Reading the interface of a minibinder against an MTH1187 family protein

The starting design is a helical minibinder of 94 residues. It rests its fourth and fifth helices on the strands, loops and one helix of its target, an MTH1187 family thiamine-binding protein from a Candidatus Methanomethylicia archaeon.

Target sequence: MTAIVEFTVLPLGTPGTSARQYVAKALKALKDAGYSYQLTPMGTIVEAPTIEEALKAVTIAHNSLFEEGVQRVVTVIKVDDRRDKPGMRAQEKVEAALSELKKLEGEG

Starting binder: SEFKEAIIRALIEELGYTPEQIKAEYSEENIDFAAAALEELRRRRGGDAEPSNVELLLALKFASELAAVGVLFEDPEELIRDVANLVEAYSASQ

Computed backbone of the complex, before any changes:
């Protein structure tokens, strides 16, 4: 996997207190489409084999807001497409998983 | 407002910015919009709770992102409310 996107969907003009519901529904649309994602307060992270696949995930999340009656969405996308060292992100993912196991075993 | 100073402090303390990086990356106008959104949140909450560092940084992030695409200059008062809504939506995701 060589492409990572970090994105945020920003529904505008949402009525009342429902912005949280729109964001949650966008993430559900991602999950229902079979994308793995990592949610942070600063954005949603998707890793994919290509930038095209990563942007499909963003498009799904973005479009889902309009199905709920939102009339305007700004979506901010940061792309890291690293073709100079393919598999680097996969290696970081493995190292993160091993670090988690180490914490659980009490070996800090 | 006091939120402008709080935002700057959060950038330094949480993200390790230097004052030069803040000046290069963020305009005073964007910080002003972020501060205004935080004032709106404080007003909605009855003035009881101070914003968290996450909320401070989210307000600045959303204000700056909307400014970059020219949206903030359309209707600043409506967009202050939109930024306040977004700060609540994303801070609650934790």
């Amino acid at each position: 996997m060589t492409a990572i996107v970090e994105f945020t969907v920003l529904p505008l003009g949402t009525p009342g207190t429902s912005a949280r519901q729109y964001v949650a529904k966008a993430l559900k649309a991602l999950k229902d489409a079979g994308y793995s994602y990592q949610l942070t307060p600063m954005g949603t992270i998707v890793e994919a084999p290509t930038i095209e696949e990563a942007l499909k995930a963003v498009t799904i999340a973005h479009n889902s807001l309009f199905e709920e009656g939102v009339q305007r969405v700004v979506t901010v996308i940061k792309v890291d497409d690293r073709r100079d060292k393919p598999g680097m992100r996969a290696q970081e993912k493995v190292e993160a998983a091993l670090s988690e196991l180490k914490k659980l075993e009490g070996e800090g | 407002s006091e939120f402008k100073e709080a935002i700057i402090r959060a950038l330094i303390e949480e993200l390790g910015y230097t004052p030069e990086q803040i000046k290069a990356e963020y305009s005073e106008e964007n910080i002003d919009f972020a501060a205004a959104a935080l004032e709106e949140l404080r007003r909605r909450r009855g003035g009881d709770a101070e914003p968290s560092n996450v909320e401070l940084l989210l307000a600045l992030k959303f204000a700056s992102e909307l400014a970059a695409v020219g949206v903030l200059f359309e209707d600043p008062e409506e967009l202050i409310r939109d930024v306040a809504n977004l700060v609540e939506a994303y801070s609650a995701s934790q």

On binder helix 4, L58 and K61 lie against target M42, while F62, E65 and L66 cover a patch made of target L10, L12, V74 and V76. On helix 5, D82, L86, A89 and Y90 meet target residues 8 to 13 and the helix bearing A19, R20 and V23.

All structures and outcomes here are model predictions, with no experiment behind them. Each mutant alters the binder and is compared with the template, meaning the best design so far.

1. Can I order L to W at position 66 without worrying about losing binding? The leucine, on helix 4, packs against target L10, L12 and V74. Prediction: No, binding likely drops sharply. The mutant has no reliable placement on the target, which suggests that tryptophan is too bulky for this hydrophobic patch.

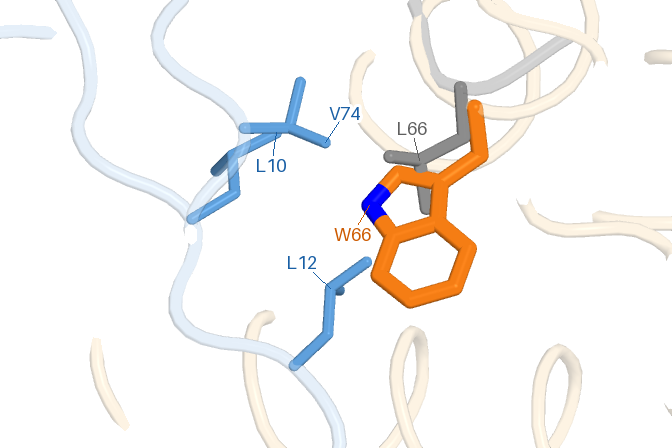
L to W at position 66, overlaid on the template's pose near target L10, L12 and V74, with the old side chain gray, the new one orange and target residues blue. In every panel, a dashed line is a polar contact in that particular model; the discussion ignores those that don't recur across predictions.

2. If the template acquires D to N at position 75, a loop site with no stable target contact, which way does binding move? Prediction: Upward, most likely. The asparagine also stays off the target, but binder R44 and N85 now touch target T17, and N85 hydrogen bonds to the backbone of target G16. Any benefit seems indirect. This mutant becomes the template.

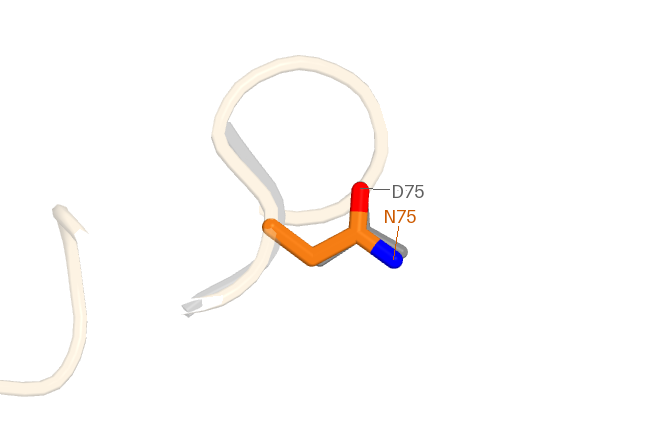
D to N at position 75, with the old binder overlaid on the new pose and no target residue close enough to show.

3. What is the expected outcome of E to K at position 65, where the helix 4 glutamate lies against target V76? Prediction: Probably much weaker binding. The lysine touches target T8 instead, and the binder shifts. A few contacts form elsewhere, but binder R44 leaves target T17, and binder V71 and E74 leave target R72, breaking a salt bridge. Reversing the charge may unsettle the pose.

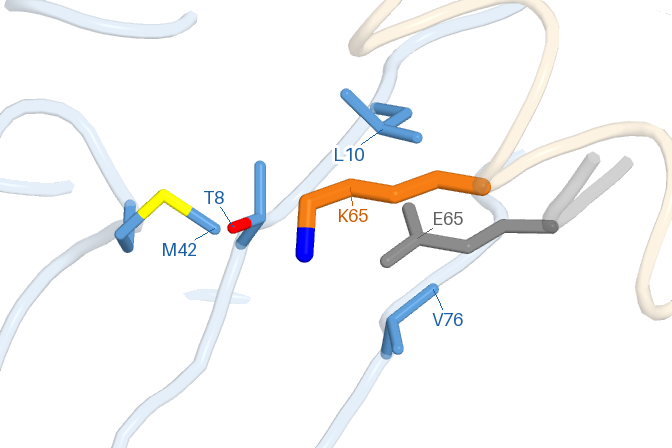
E to K at position 65, with target T8, L10, M42 and V76.

4. Is it safe to order E to R at position 65, replacing that same glutamate on target V76? Prediction: No, binding likely falls a long way. Arginine keeps the V76 contact, though binder S93 loses target L39. These contacts hardly explain so large a drop, but alongside the lysine result they suggest that positive charge is unwelcome here.

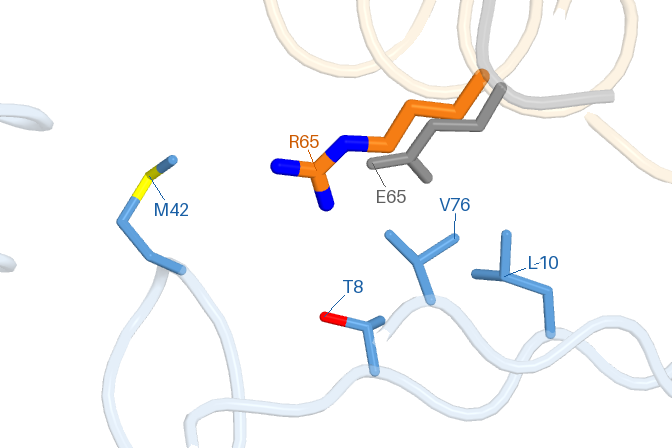
E to R at position 65, with target T8, L10, M42 and V76.

5. Suppose the template takes E to A at position 65, shortening the side chain that meets target V76. Where does binding go? Prediction: Downward, most likely, though less than with lysine or arginine. Alanine only grazes target L10 and V76, and a new salt bridge from binder K61 to target E6 does not make up the difference. Both the reach and the charge of glutamate may matter.

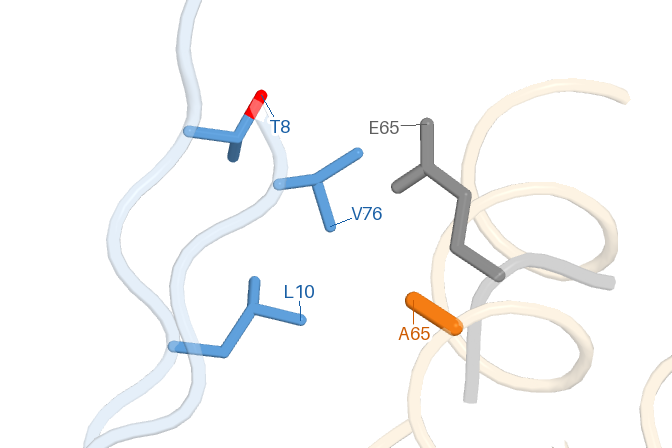
E to A at position 65, with target T8, L10 and V76.

6. What should we expect from F to E at position 73, a loop residue without lasting contact with the target? Prediction: Probably improved binding. The glutamate makes no lasting contact either, so the contacts offer no explanation. A polar side chain may simply suit this loop better. The mutation joins the template.

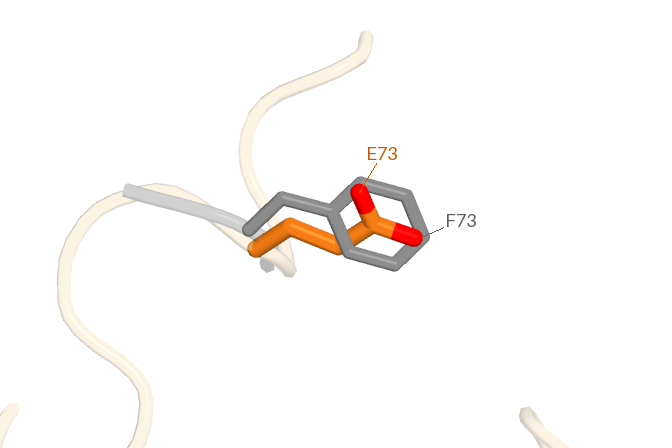
F to E at position 73, with no target residue close enough to show.

7. Can I order E to R at position 88 and keep binding? This helix 5 glutamate packs against target R20 and forms a salt bridge with it. Prediction: No, binding likely drops steeply. The arginine finds no stable partner, and binder R44 and N85 lose their packing on target T17. An attraction between opposite charges has probably become a repulsion.

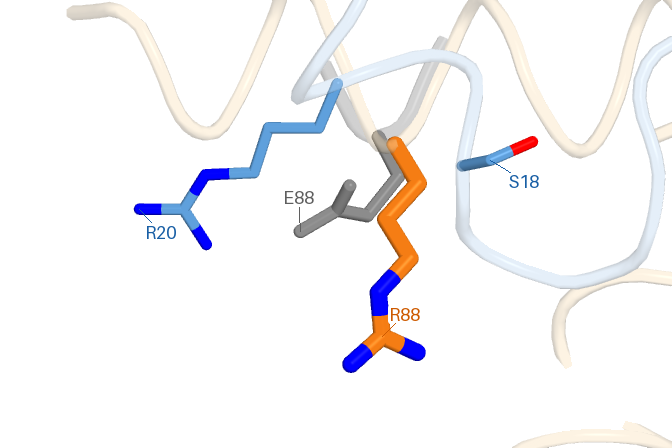
E to R at position 88, with target S18 and R20.

8. Which way does binding move with L to Q at position 15, N to D at 30, L to I at 60 and L to V at 86 together? Only L86 consistently touches the target, at L10, P11 and A19. Prediction: Upward, most likely. V86 keeps L10 and P11, while binder N85 takes over A19. Binder F62 gains target T8, binder L66 gains target L10, and the other three mutated residues remain off the interface. The smaller valine may let the helices settle, but no single mutation can be credited. All four enter the template.

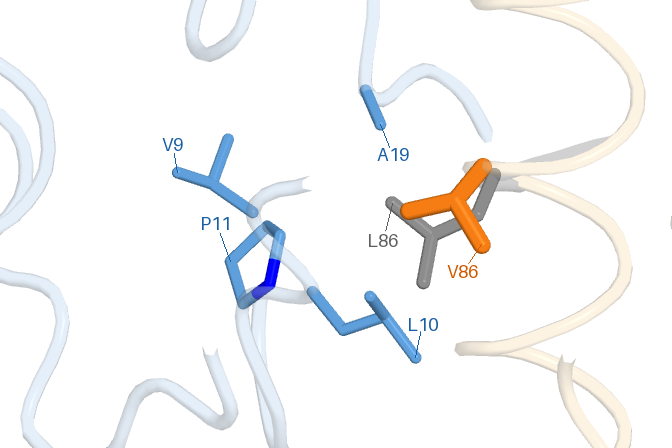
L to V at position 86, with target V9, L10, P11 and A19.

9. What is the expected outcome of Y to F at position 90? The helix 5 tyrosine packs against target T8, V23, L39 and G43 and hydrogen bonds to the backbone of target V9. Prediction: Probably greatly diminished binding. Phenylalanine retains only T8 and V23, and binder S93 lets go of target L39 and T40. Since the rings differ by just a hydroxyl, its hydrogen bond likely anchors this end of the helix.

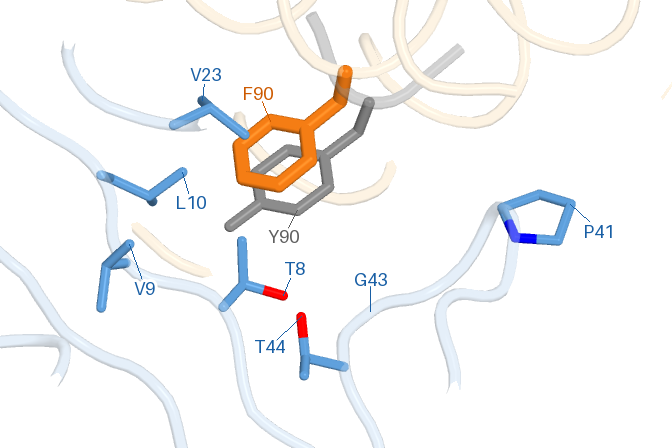
Y to F at position 90, with target T8, V9, L10, V23, P41, G43 and T44.

10. Can I safely order E to R at position 65, L to Q at 66, V to L at 86 and A to N at 89 together? In that order, the old residues touch target V76, L10 and V74, L10 and P11, and A19 and R20. Prediction: No, binding likely drops heavily. The binder adopts a different pose, with R65 reaching target T8 and the T40 and P41 backbone, and L86 on target L10 and V76. Q66 only brushes target P41 and M42, and N89 has no stable contact. Blame cannot be divided, though R65 already fares badly alone.

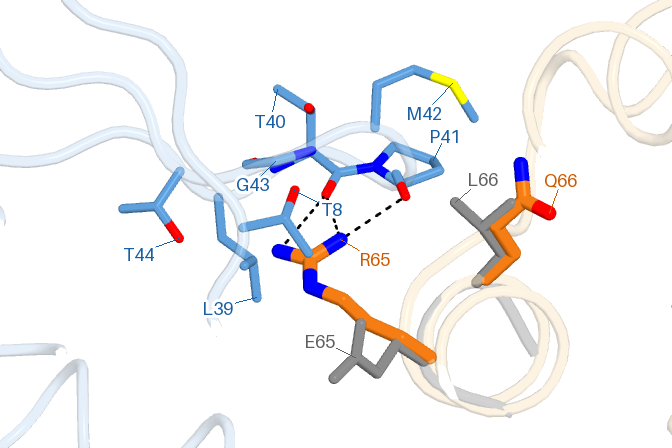
E to R at position 65 and L to Q at 66, with the old binder overlaid on the new pose near target T8 and L39 through T44.

11. If the template acquires L to V at position 66, where leucine now rests on target L10 and V74, what happens to binding? Prediction: It most likely moves far downward. Valine loses V74 and scarcely reaches L10. Taken with the tryptophan result, this points to a site that needs a hydrophobic side chain of about leucine's size.

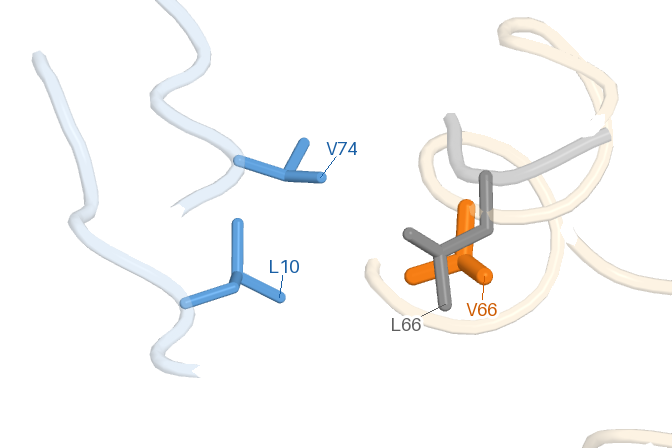
L to V at position 66, with target L10 and V74.

12. What should we expect from R to L at position 81, whose arginine hydrogen bonds from helix 5 to the backbone of target G16? Prediction: Probably much weaker binding. Leucine makes no stable contact, and binder N85 loses target A19. This stretch of target loop seems to call for a long hydrogen bond donor, which leucine cannot supply.

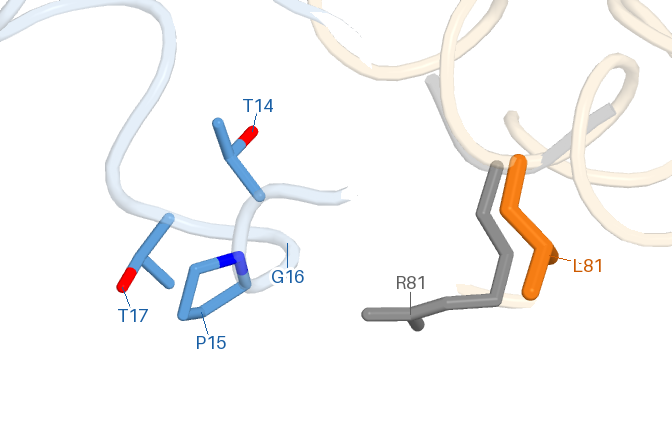
R to L at position 81, with target T14, P15, G16 and T17.

13. Can I order A to L at position 89 without losing binding? The alanine sits against target A19 and R20. Prediction: No, binding likely drops sharply. Leucine keeps both and adds target V23, but binder N85, V86 and E88 lose packing on target A19, P11 and R20, respectively. The extra bulk probably props helix 5 away from the surface.

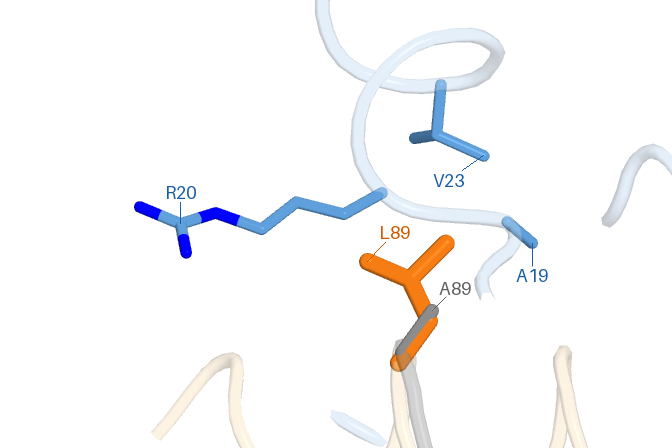
A to L at position 89, with the old binder overlaid on the new pose near target A19, R20 and V23.

14. Where does binding move with D to S at position 82? The aspartate packs on target L12 and hydrogen bonds to the backbone of target G13. Prediction: Downward, most likely. Serine keeps both interactions, so the contacts alone do not account for the decline. A charged carboxylate may be a better partner for the backbone than a hydroxyl.

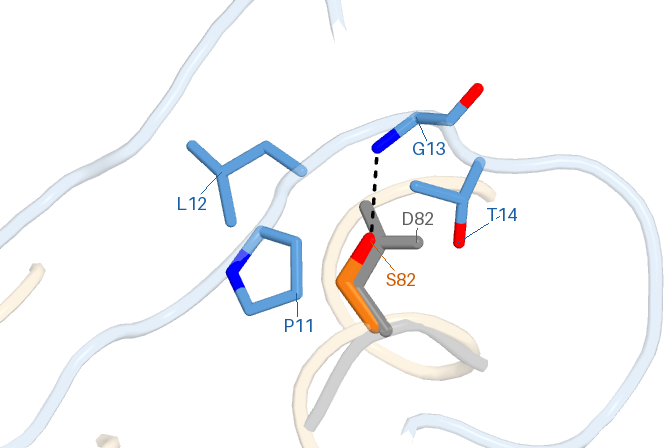
D to S at position 82, with target P11, L12, G13 and T14.

15. What is the expected outcome of combining L to S at position 58, K to E at 61, E to K at 65 and E to Q at 88? Binder L58 and K61 touch target M42, E65 touches target V76, and E88 pairs with target R20. Prediction: Probably greatly diminished binding. S58 trades M42 for the target P41 backbone, E61 stays on M42, and K65 gains several contacts, including a salt bridge to target E6. However, Q88 leaves R20, and binder Y90 loses its bond to target V9. New helix 4 contacts may come at the expense of helix 5, though the four effects cannot be separated.

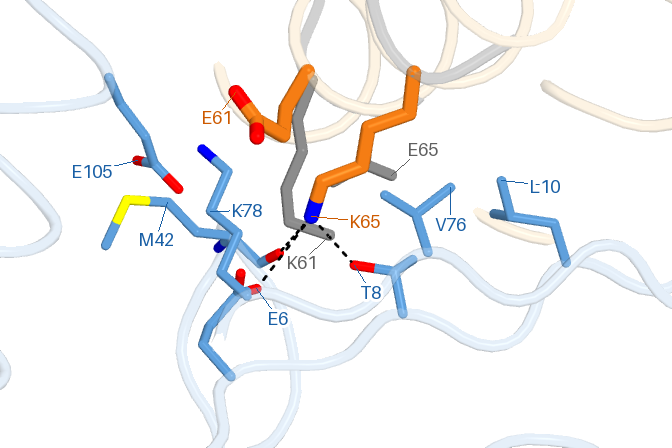
E to K at position 65 and K to E at 61, with the old binder overlaid on the new pose near target E6, T8, L10, M42, V76, K78 and E105.

16. Is it safe to order A to E at position 89, replacing the alanine on target A19 and R20? Prediction: No, binding likely falls a long way. The glutamate hydrogen bonds to the backbone of target Q21, Y22 and V23, but binder R44 and N85 lose contacts around target T17 and S18. As with leucine, a larger side chain seems to disturb its neighbors' fit.

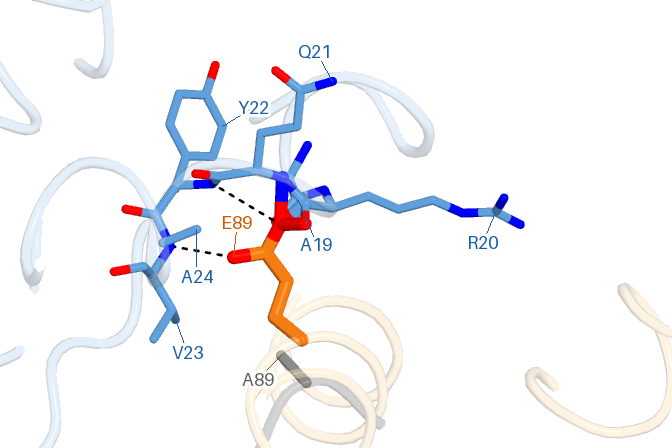
A to E at position 89, with target A19, R20, Q21, Y22, V23 and A24.

The best design is mutant 8, which carries Q15, D30, I60, E73, N75 and V86. It has a confidently modelled interface and is predicted to bind far better than the starting design.

Final binder: SEFKEAIIRALIEEQGYTPEQIKAEYSEEDIDFAAAALEELRRRRGGDAEPSNVELLLAIKFASELAAVGVLEENPEELIRDVANVVEAYSASQ

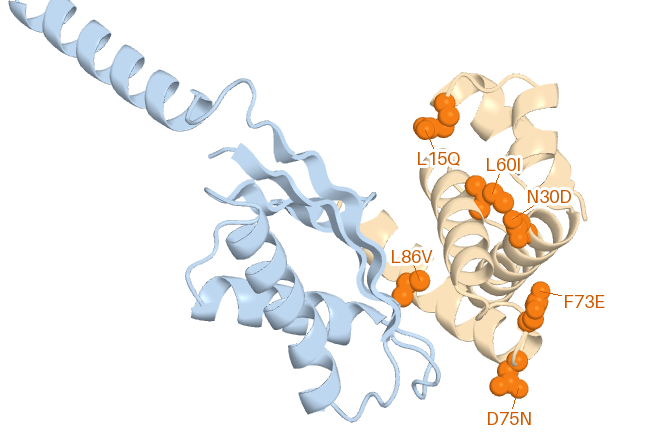
The final complex, with the target pale blue, the binder pale orange and side chains that differ from the start as orange spheres.

What does this target want? On binder helix 5, the predictions favor tyrosine at 90 to bond with the target V9 backbone, a small alanine at 89, and glutamate at 88 opposite target R20. Arginine at 81 and aspartate at 82, supported by N85, hold the target loop around G13 and G16, while V86 covers target L10 and P11.

On helix 4, they favor leucine at 66 against target L10 and V74, and glutamate at 65 against target V76. Binder L58, K61 and F62 complete that face, though none is tested alone. In the connecting loop, E73 and N75 are favored even without touching the target.

The predictions argue against positive charge at 65 or 88, bulk at 89, a much larger or shorter side chain at 66, and removing the hydrogen bonding groups at 81 or 90. They also caution against gaining a contact at one position while its neighbors lose theirs.